A binder for this site has to cover exposed aromatic and aliphatic side chains while also accommodating the charged and polar groups beside them. Burying nonpolar surface is generally favorable, but a polar group that loses its water needs a new partner. The target is a catechol 2,3-dioxygenase-like lactoylglutathione lyase family enzyme, and the binder is a helical minibinder of 64 residues. The structures and binding effects described here may be plausible, but all are computed and none has been measured.

Target sequence: MNSESSTPHVTPRLDLIGIVTSDMAASLAFYRRLGLVFEAGSEEAPHVETTLPGGLRVAFDTEDTLRSFMPGWQPPADSGRLGLAFHCGTSAGVDAVYEELVAAGYRSELKPFDAPWGQRYAVVLDPDGNGADLFA

Starting binder: LREILARLTPDMSIETFLRIVAEAMAASPALTSASKPKNAFLRSRYEWKRDPESGIELARELIQ

Folding the sequences together gives this model.
């Protein structure tokens, strides 16, 4: 705990993670299945935010929105340098979430297996090919 | 262990690559270094996505 009078430095806090989507409705449908909550009508908006418990925001921008302030922007090739991982509670939870996503038509990158580091682990791709890791 | 890793080819699917990598890690008597098996797995996965031949080379380096 620090008062303003005793702190010459400010430590930033992670406040928002931004995702660029090629299809807002498709992205929201995917992330709702992973527990994100979006208001009705969000599918038609060019920018959508949701706030997680604890205050972190996840935001989605359409590609057109991004190009409005970065003309010429193109989606990068998948670098694999960032990823999202969702804790599914239990090994059975990993399998259930995975099966629901695949049944809904999303692409599997890695079927659930017992990883050698002790977790149940799977990977499903969001509509833009971003990995969503599922683990417990 | 070397025989498991020798099965890796750059034209296989990412799932097949990852399953062979996981098999090799499970067969490794230790990964006796302090390195974390999850880190090695994820690094191999990310490198494969950049370049399958580099992903294979990294997996062999990290696991052998």
């Amino acid at each position: 705990m620090n008062s303003e009078s005793s702190t010459p430095h400010v430590t930033p806090r992670l406040d928002l993670i931004g995702i660029v989507t090629s299809d807002m409705a498709a992205s929201l449908a995917f992330y709702r299945r992973l527990g994100l909550v979006f208001e009705a009508g969000s599918e038609e908006a060019p920018h959508v935010e949701t706030t997680l418990p604890g205050g972190l925001r996840v935001a989605f921008d359409t590609e057109d929105t991004l190009r409005s302030f970065m003309p010429g922007w193109q989606p990068p090739a998948d670098s694999g340098r960032l990823g999202l991982a969702f804790h599914c509670g239990t090994s059975a939870g990993v399998d259930a979430v995975y099966e629901e996503l695949v049944a809904a038509g999303y692409r599997s990158e890695l079927k659930p297996f017992d990883a050698p580091w002790g977790q149940r682990y799977a990977v499903v791709l969001d509509p833009d090919g971003n990995g969503a890791d599922l683990f417990a | 262990l070397r025989e498991i890793l020798a099965r890796l080819t750059p034209d296989m699917s990412i799932e097949t690559f990852l399953r062979i990598v996981a098999e090799a890690m499970a067969a490794s008597p230790a990964l006796t270094s302090a390195s974390k098996p999850k880190n090695a797995f994820l690094r191999s996965r990310y490198e494969w996505k950049r370049d399958p031949e580099s992903g294979i080379e990294l997996a062999r380096e990290l696991i052998q």

In the starting model, the binder's second helix lays I14, E15, L18, R19, A22 and M25 along the target stretch from E109 to W117. Its third helix brings P37, K38 and F41 to the area around target W117, and R45, Y46 and K49 toward target D78, G80, E109 and D133. Each trial edits the incumbent, the best design so far, and is judged against it.

Trial 1 makes the edit M25A, which is predicted to be tolerated, leaving binding about the same. The methionine, on the second helix, rests against target P116 and W117, whereas alanine keeps no steady contact. Binder A26 now touches P116, which may compensate. The starting design remains the incumbent.

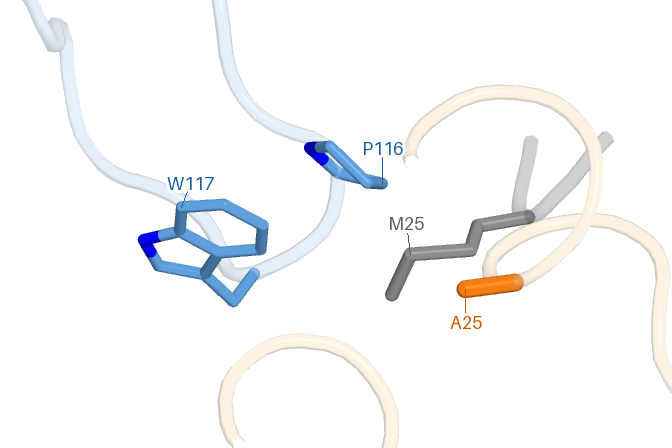
M25A near target P116 and W117, with the old side chain in gray, the new one in orange and target residues in blue. In every panel, a dashed line is a polar contact in that particular model; only those that persist from model to model count as bonds in the text.

In trial 2, R45L is predicted to weaken binding greatly. The arginine reaches from the third helix to form salt bridges with target E109 and D133, and it also lies against V123. Leucine offers nothing to the carboxylates, and the model no longer places the binder with confidence. Lost charge pairing is a likely cause, and the edit is dropped.

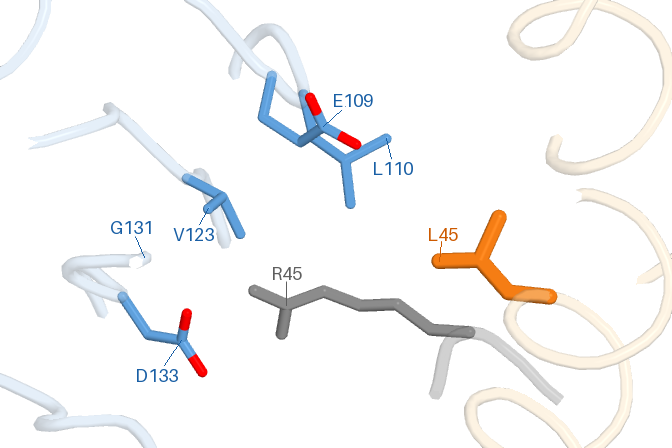
R45L with target E109, L110, V123, G131 and D133.

Trial 3 tries E15D, with no appreciable change in predicted binding. Aspartate is one methylene shorter than glutamate, yet it still touches target L110 and K111 and keeps the hydrogen bond to the K111 backbone. Binder K49 also settles against target E109. The shorter acid appears to do the same job, and the incumbent stays.

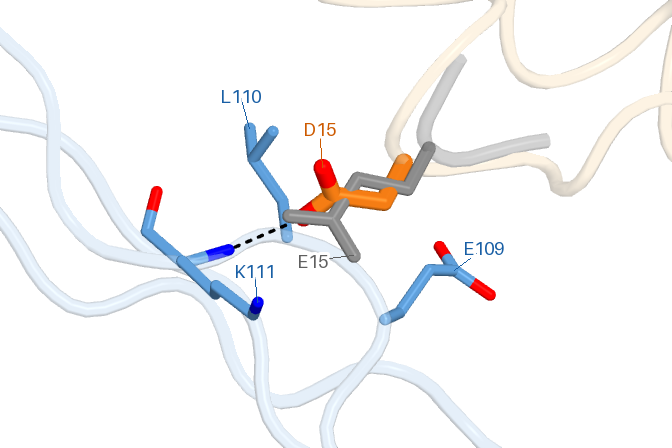
E15D beside target E109, L110 and K111.

Trial 4 combines K38M/R45Q and is predicted to be severely damaging. Binder K38 normally lies against target W117 and Y121 and hydrogen-bonds to Q119. Methionine has a similar shape but lacks the amine, while glutamine at 45 is polar but cannot form a salt bridge. No reliable binding arrangement emerges, so the pair is discarded without showing how much each edit costs.

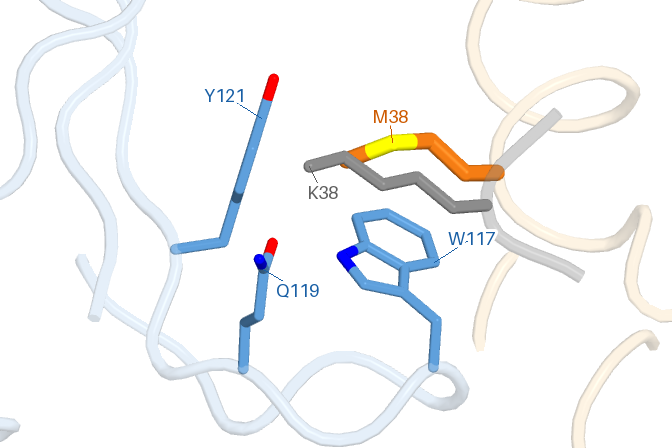
K38M with target W117, Q119 and Y121.

P37M, in trial 5, is predicted to strengthen binding. Proline at this third-helix position touches only target W117, but methionine extends over both P116 and W117. Binder A34 also comes against W117, while binder M25 gives up its contact with P116. A long, flexible, nonpolar side chain probably covers these rings better than the compact proline does. The P37M design becomes the incumbent.

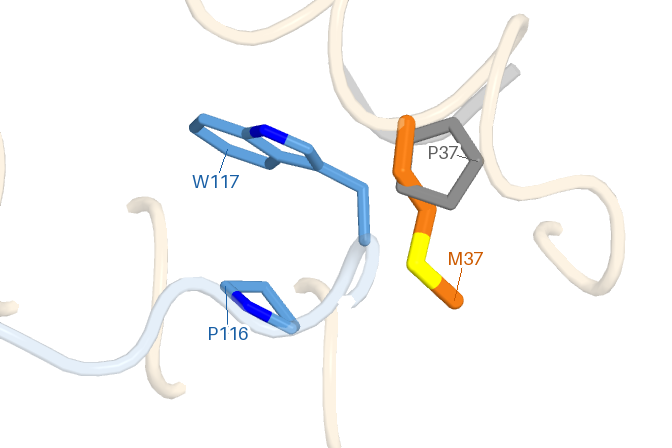
P37M next to target P116 and W117.

For trial 6, E15D/E61R is predicted to leave binding essentially unchanged. D15 holds on to target L110 and the hydrogen bond to the K111 backbone, although it no longer packs against K111. Position 61, on the binder's fourth helix, has no lasting contact with the target in either form. Neither edit is kept.

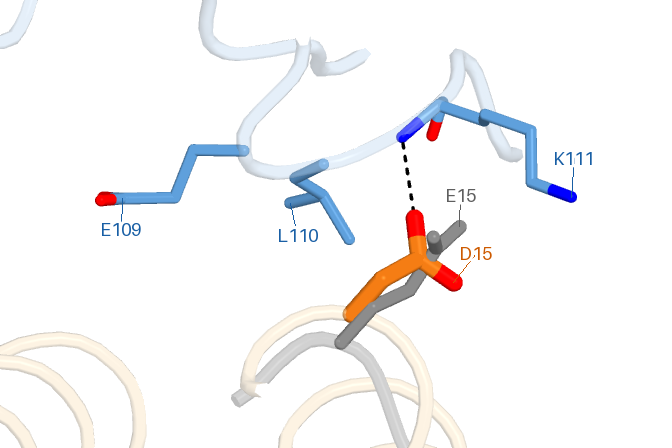
E15D with target E109, L110 and K111.

Trial 7 introduces E15A/Y46N, and binding is predicted to weaken sharply. Alanine at 15 loses the contacts with target L110 and K111 and only grazes E109. Asparagine at 46 stays against target G80, as the tyrosine did, and adds a hydrogen bond to its backbone. Elsewhere, binder R19 loses its bond to the K111 backbone and binder R45 leaves V123. A new hydrogen bond evidently need not repay losses across the interface, though either edit could be responsible for them. The pair is set aside.

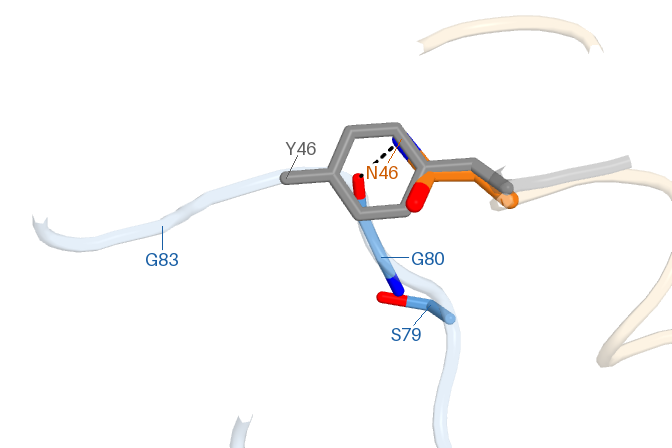
Y46N near target S79, G80 and G83.

Trial 8 tests E15D alone on the P37M incumbent, where it is predicted to be tolerated without a gain. The contact with target L110 and the hydrogen bond to the K111 backbone persist, and binder K49 again leans on target E109. The incumbent does not change.

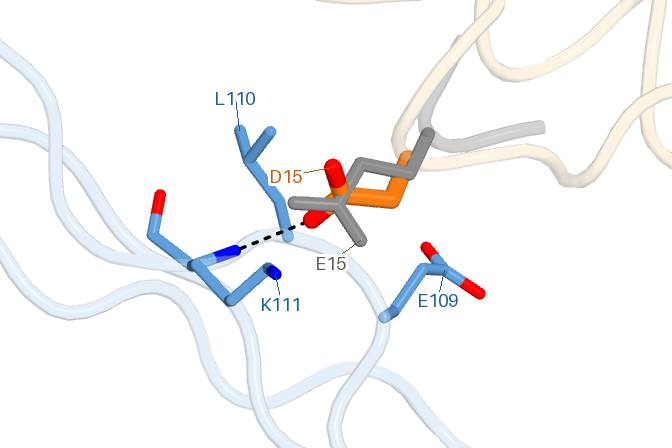
E15D alongside target E109, L110 and K111.

In trial 9, L42F/R45L is predicted to be highly damaging. Binder L42, on the third helix, only brushes target Y121 and D133, whereas phenylalanine packs against L110, W117, Y121 and V123. Leucine at 45 touches L110 in place of the arginine's salt bridges. The whole binder shifts: its Y46 now hydrogen-bonds to target E109 and its M25 returns to P116, but its I14 leaves E109 and its E15 loses both L110 and the K111 backbone bond.

The added nonpolar packing does not rescue the design, which is rejected. Since R45L was already damaging alone, the result says little about phenylalanine at 42.

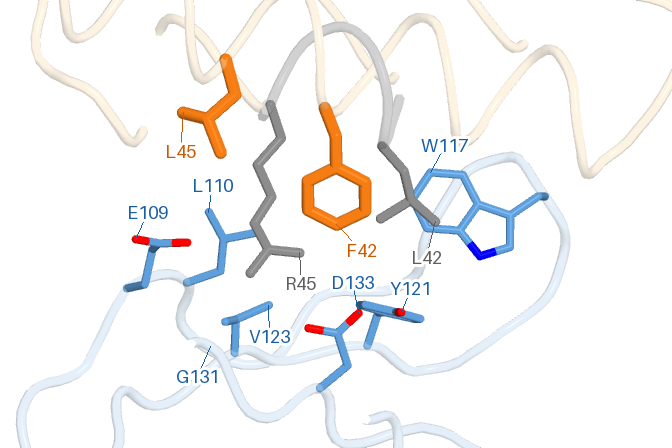
L42F/R45L among target E109, L110, W117, Y121, V123 and D133.

With F41L in trial 10, binding is predicted to weaken substantially. The phenylalanine on the third helix spans target L110, F113 and W117. Leucine keeps W117 and reaches Y121 but loses L110 and F113, and binder A22 comes away from target P116. Being hydrophobic is apparently not enough here, and the broad, flat ring probably fills the space in a way that a branched chain cannot. F41 is retained.

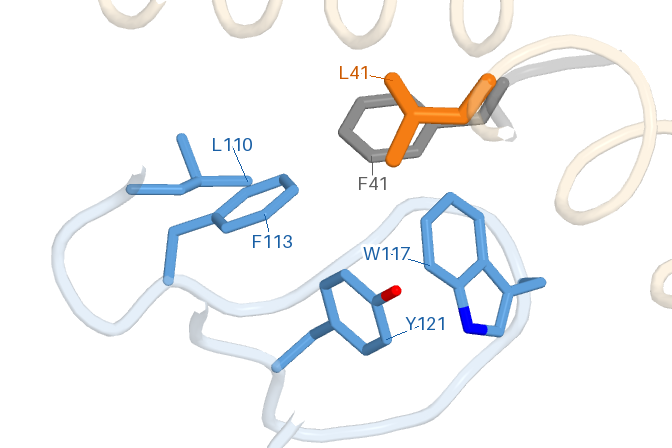
F41L with target L110, F113, W117 and Y121.

Trial 11 pairs I14M/F41L, which is predicted to do heavy damage to binding. In the incumbent, binder I14 rests on target E109, but with both edits the model finds no dependable placement for the binder. F41L could account for the loss by itself, so the effect of methionine at 14 remains unknown. Both edits are dropped.

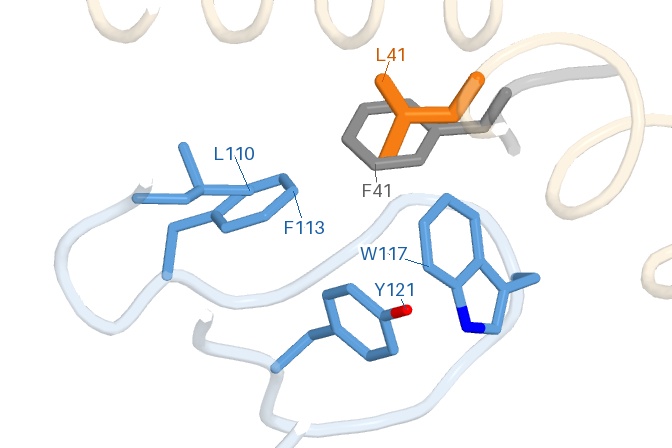
F41L surrounded by target L110, F113, W117 and Y121.

R19E/K38V, the subject of trial 12, is predicted to weaken binding markedly. In the incumbent, binder R19 hydrogen-bonds to the backbone of target K111 and lies against F113. Glutamate trades these for a salt bridge with K111, which binder E15 now also pairs with instead of packing against it. Valine at 38 keeps target W117 but loses Y121 and the hydrogen bond to Q119. Binder M25 regains target P116 as A22 leaves it.

Complementary charges look attractive, but here they do not offset what the long basic side chains seem to provide. The two edits cannot be judged separately, and neither is carried forward.

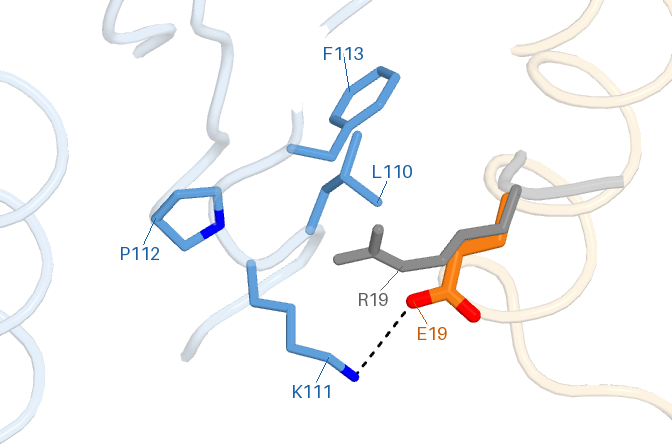
R19E near target L110, K111, P112 and F113.

Trial 13 makes F41Y/Y46Q, a combination predicted to be strongly damaging. Tyrosine at 41 keeps only target W117, losing L110 and F113, and glutamine at 46 moves from target G80 to R81. Binder R45 also loses its salt bridge to E109 and its contact with V123. The added hydroxyl may fit poorly in the nonpolar space around position 41, but Y46Q could equally contribute. The incumbent stands.

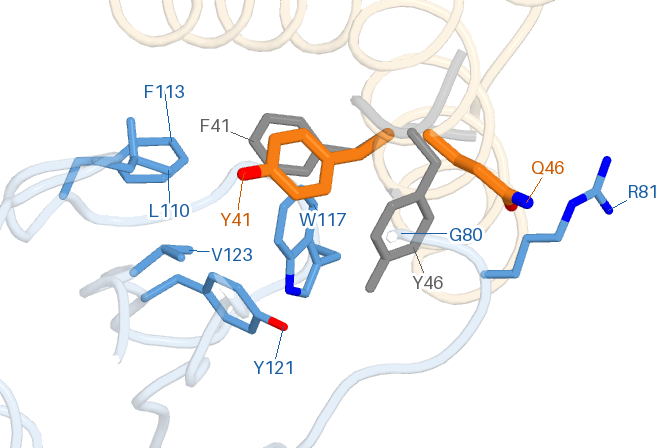
F41Y/Y46Q with target G80, R81, L110, F113 and W117.

In trial 14, E61R alone is predicted to make no real difference to binding. Neither side chain engages the target steadily, which probably explains why even a charge reversal has so little effect. The edit is not adopted.

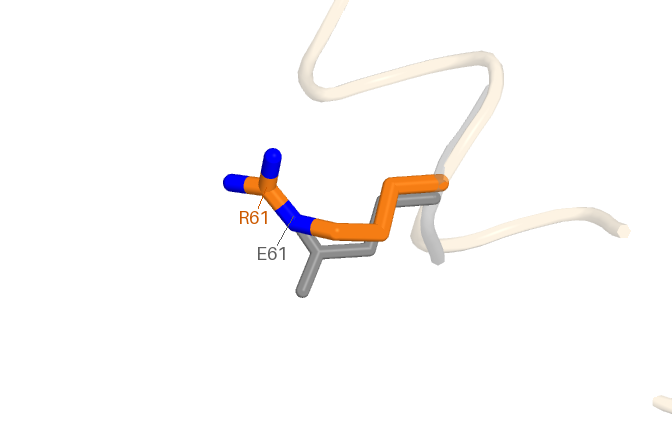
E61R, with no target residue close enough to be drawn.

Trial 15 tries R45N, and binding is predicted to weaken considerably. The short, neutral asparagine merely skims target E109, giving up the salt bridges to E109 and D133 and the contact with V123. Binder R19 also loses its hydrogen bond to the K111 backbone. Together with the leucine result, this suggests that the position needs arginine's reach and positive charge, so R45 stays.

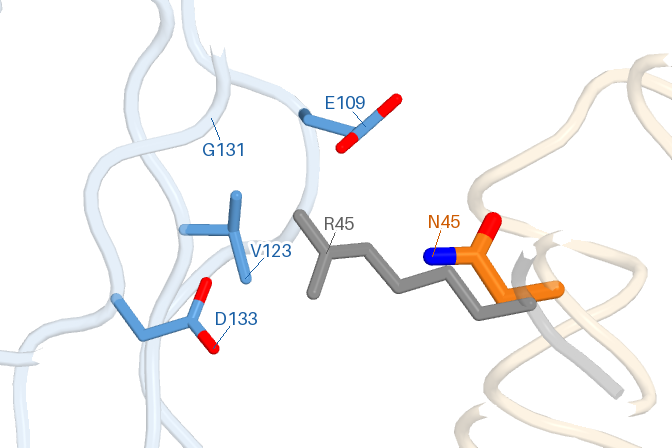
R45N with target E109, V123, G131 and D133.

In trial 16, E15D/L42Q is predicted to be advantageous. Where leucine at 42 scarcely met target Y121 and D133, glutamine hydrogen-bonds to both. Its amide can donate and accept hydrogen bonds, which suits a tyrosine hydroxyl and a carboxylate. D15 keeps target L110 and the K111 backbone bond, and binder K49 packs against target E109. Because E15D alone was neutral on this same incumbent, L42Q is the likely source of the gain, although it is never tested alone. Both edits are carried forward.

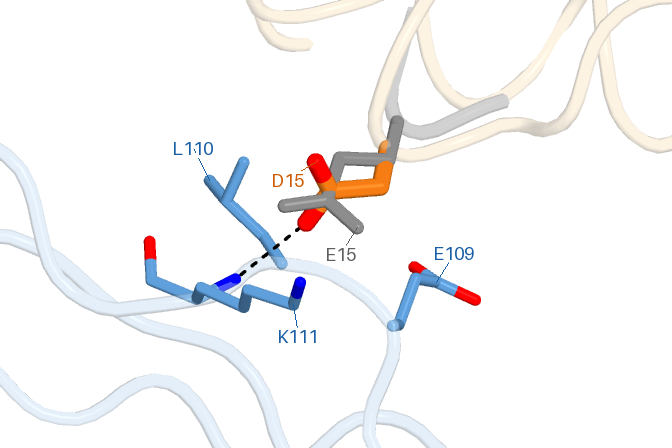
E15D close to target E109, L110 and K111.

The best design overall is therefore E15D/P37M/L42Q. It is predicted to bind far more strongly than the starting design, and its interface is modelled with confidence.

Final binder: LREILARLTPDMSIDTFLRIVAEAMAASPALTSASKMKNAFQRSRYEWKRDPESGIELARELIQ

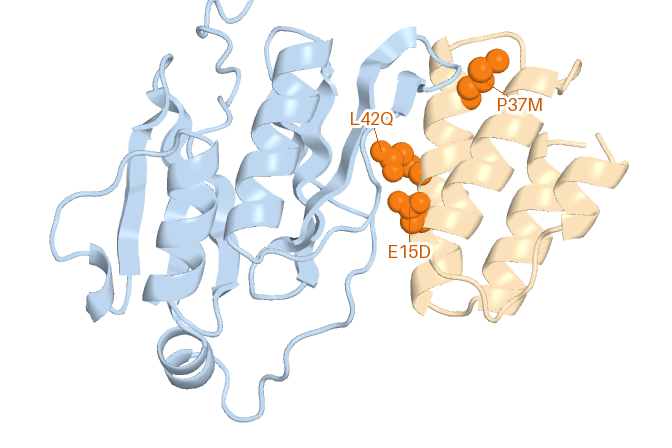
The whole final complex, with the target in pale blue, the binder in pale orange and the side chains that differ from the start as orange spheres.

The predictions favor a binder whose third helix matches each part of this mixed surface. That means phenylalanine at 41 against target L110, F113 and W117, and arginine at 45 between target E109 and D133. It also means methionine at 37 over target P116 and W117 and, probably, glutamine at 42 for target Y121 and D133. On the second helix, either acid serves at 15, bonding to the target's K111 backbone. Binder R19, K38 and Y46 are sensible to keep, though they were changed only in paired edits, and the untested K49 supplies a positive charge for target D78 and E109.

Positions 25 and 61 accept the edits tried without benefit. The predictions argue against shortening or neutralizing R45, replacing the ring of F41 with leucine, and counting on a new hydrogen bond, salt bridge or nonpolar contact when established contacts are lost along the way.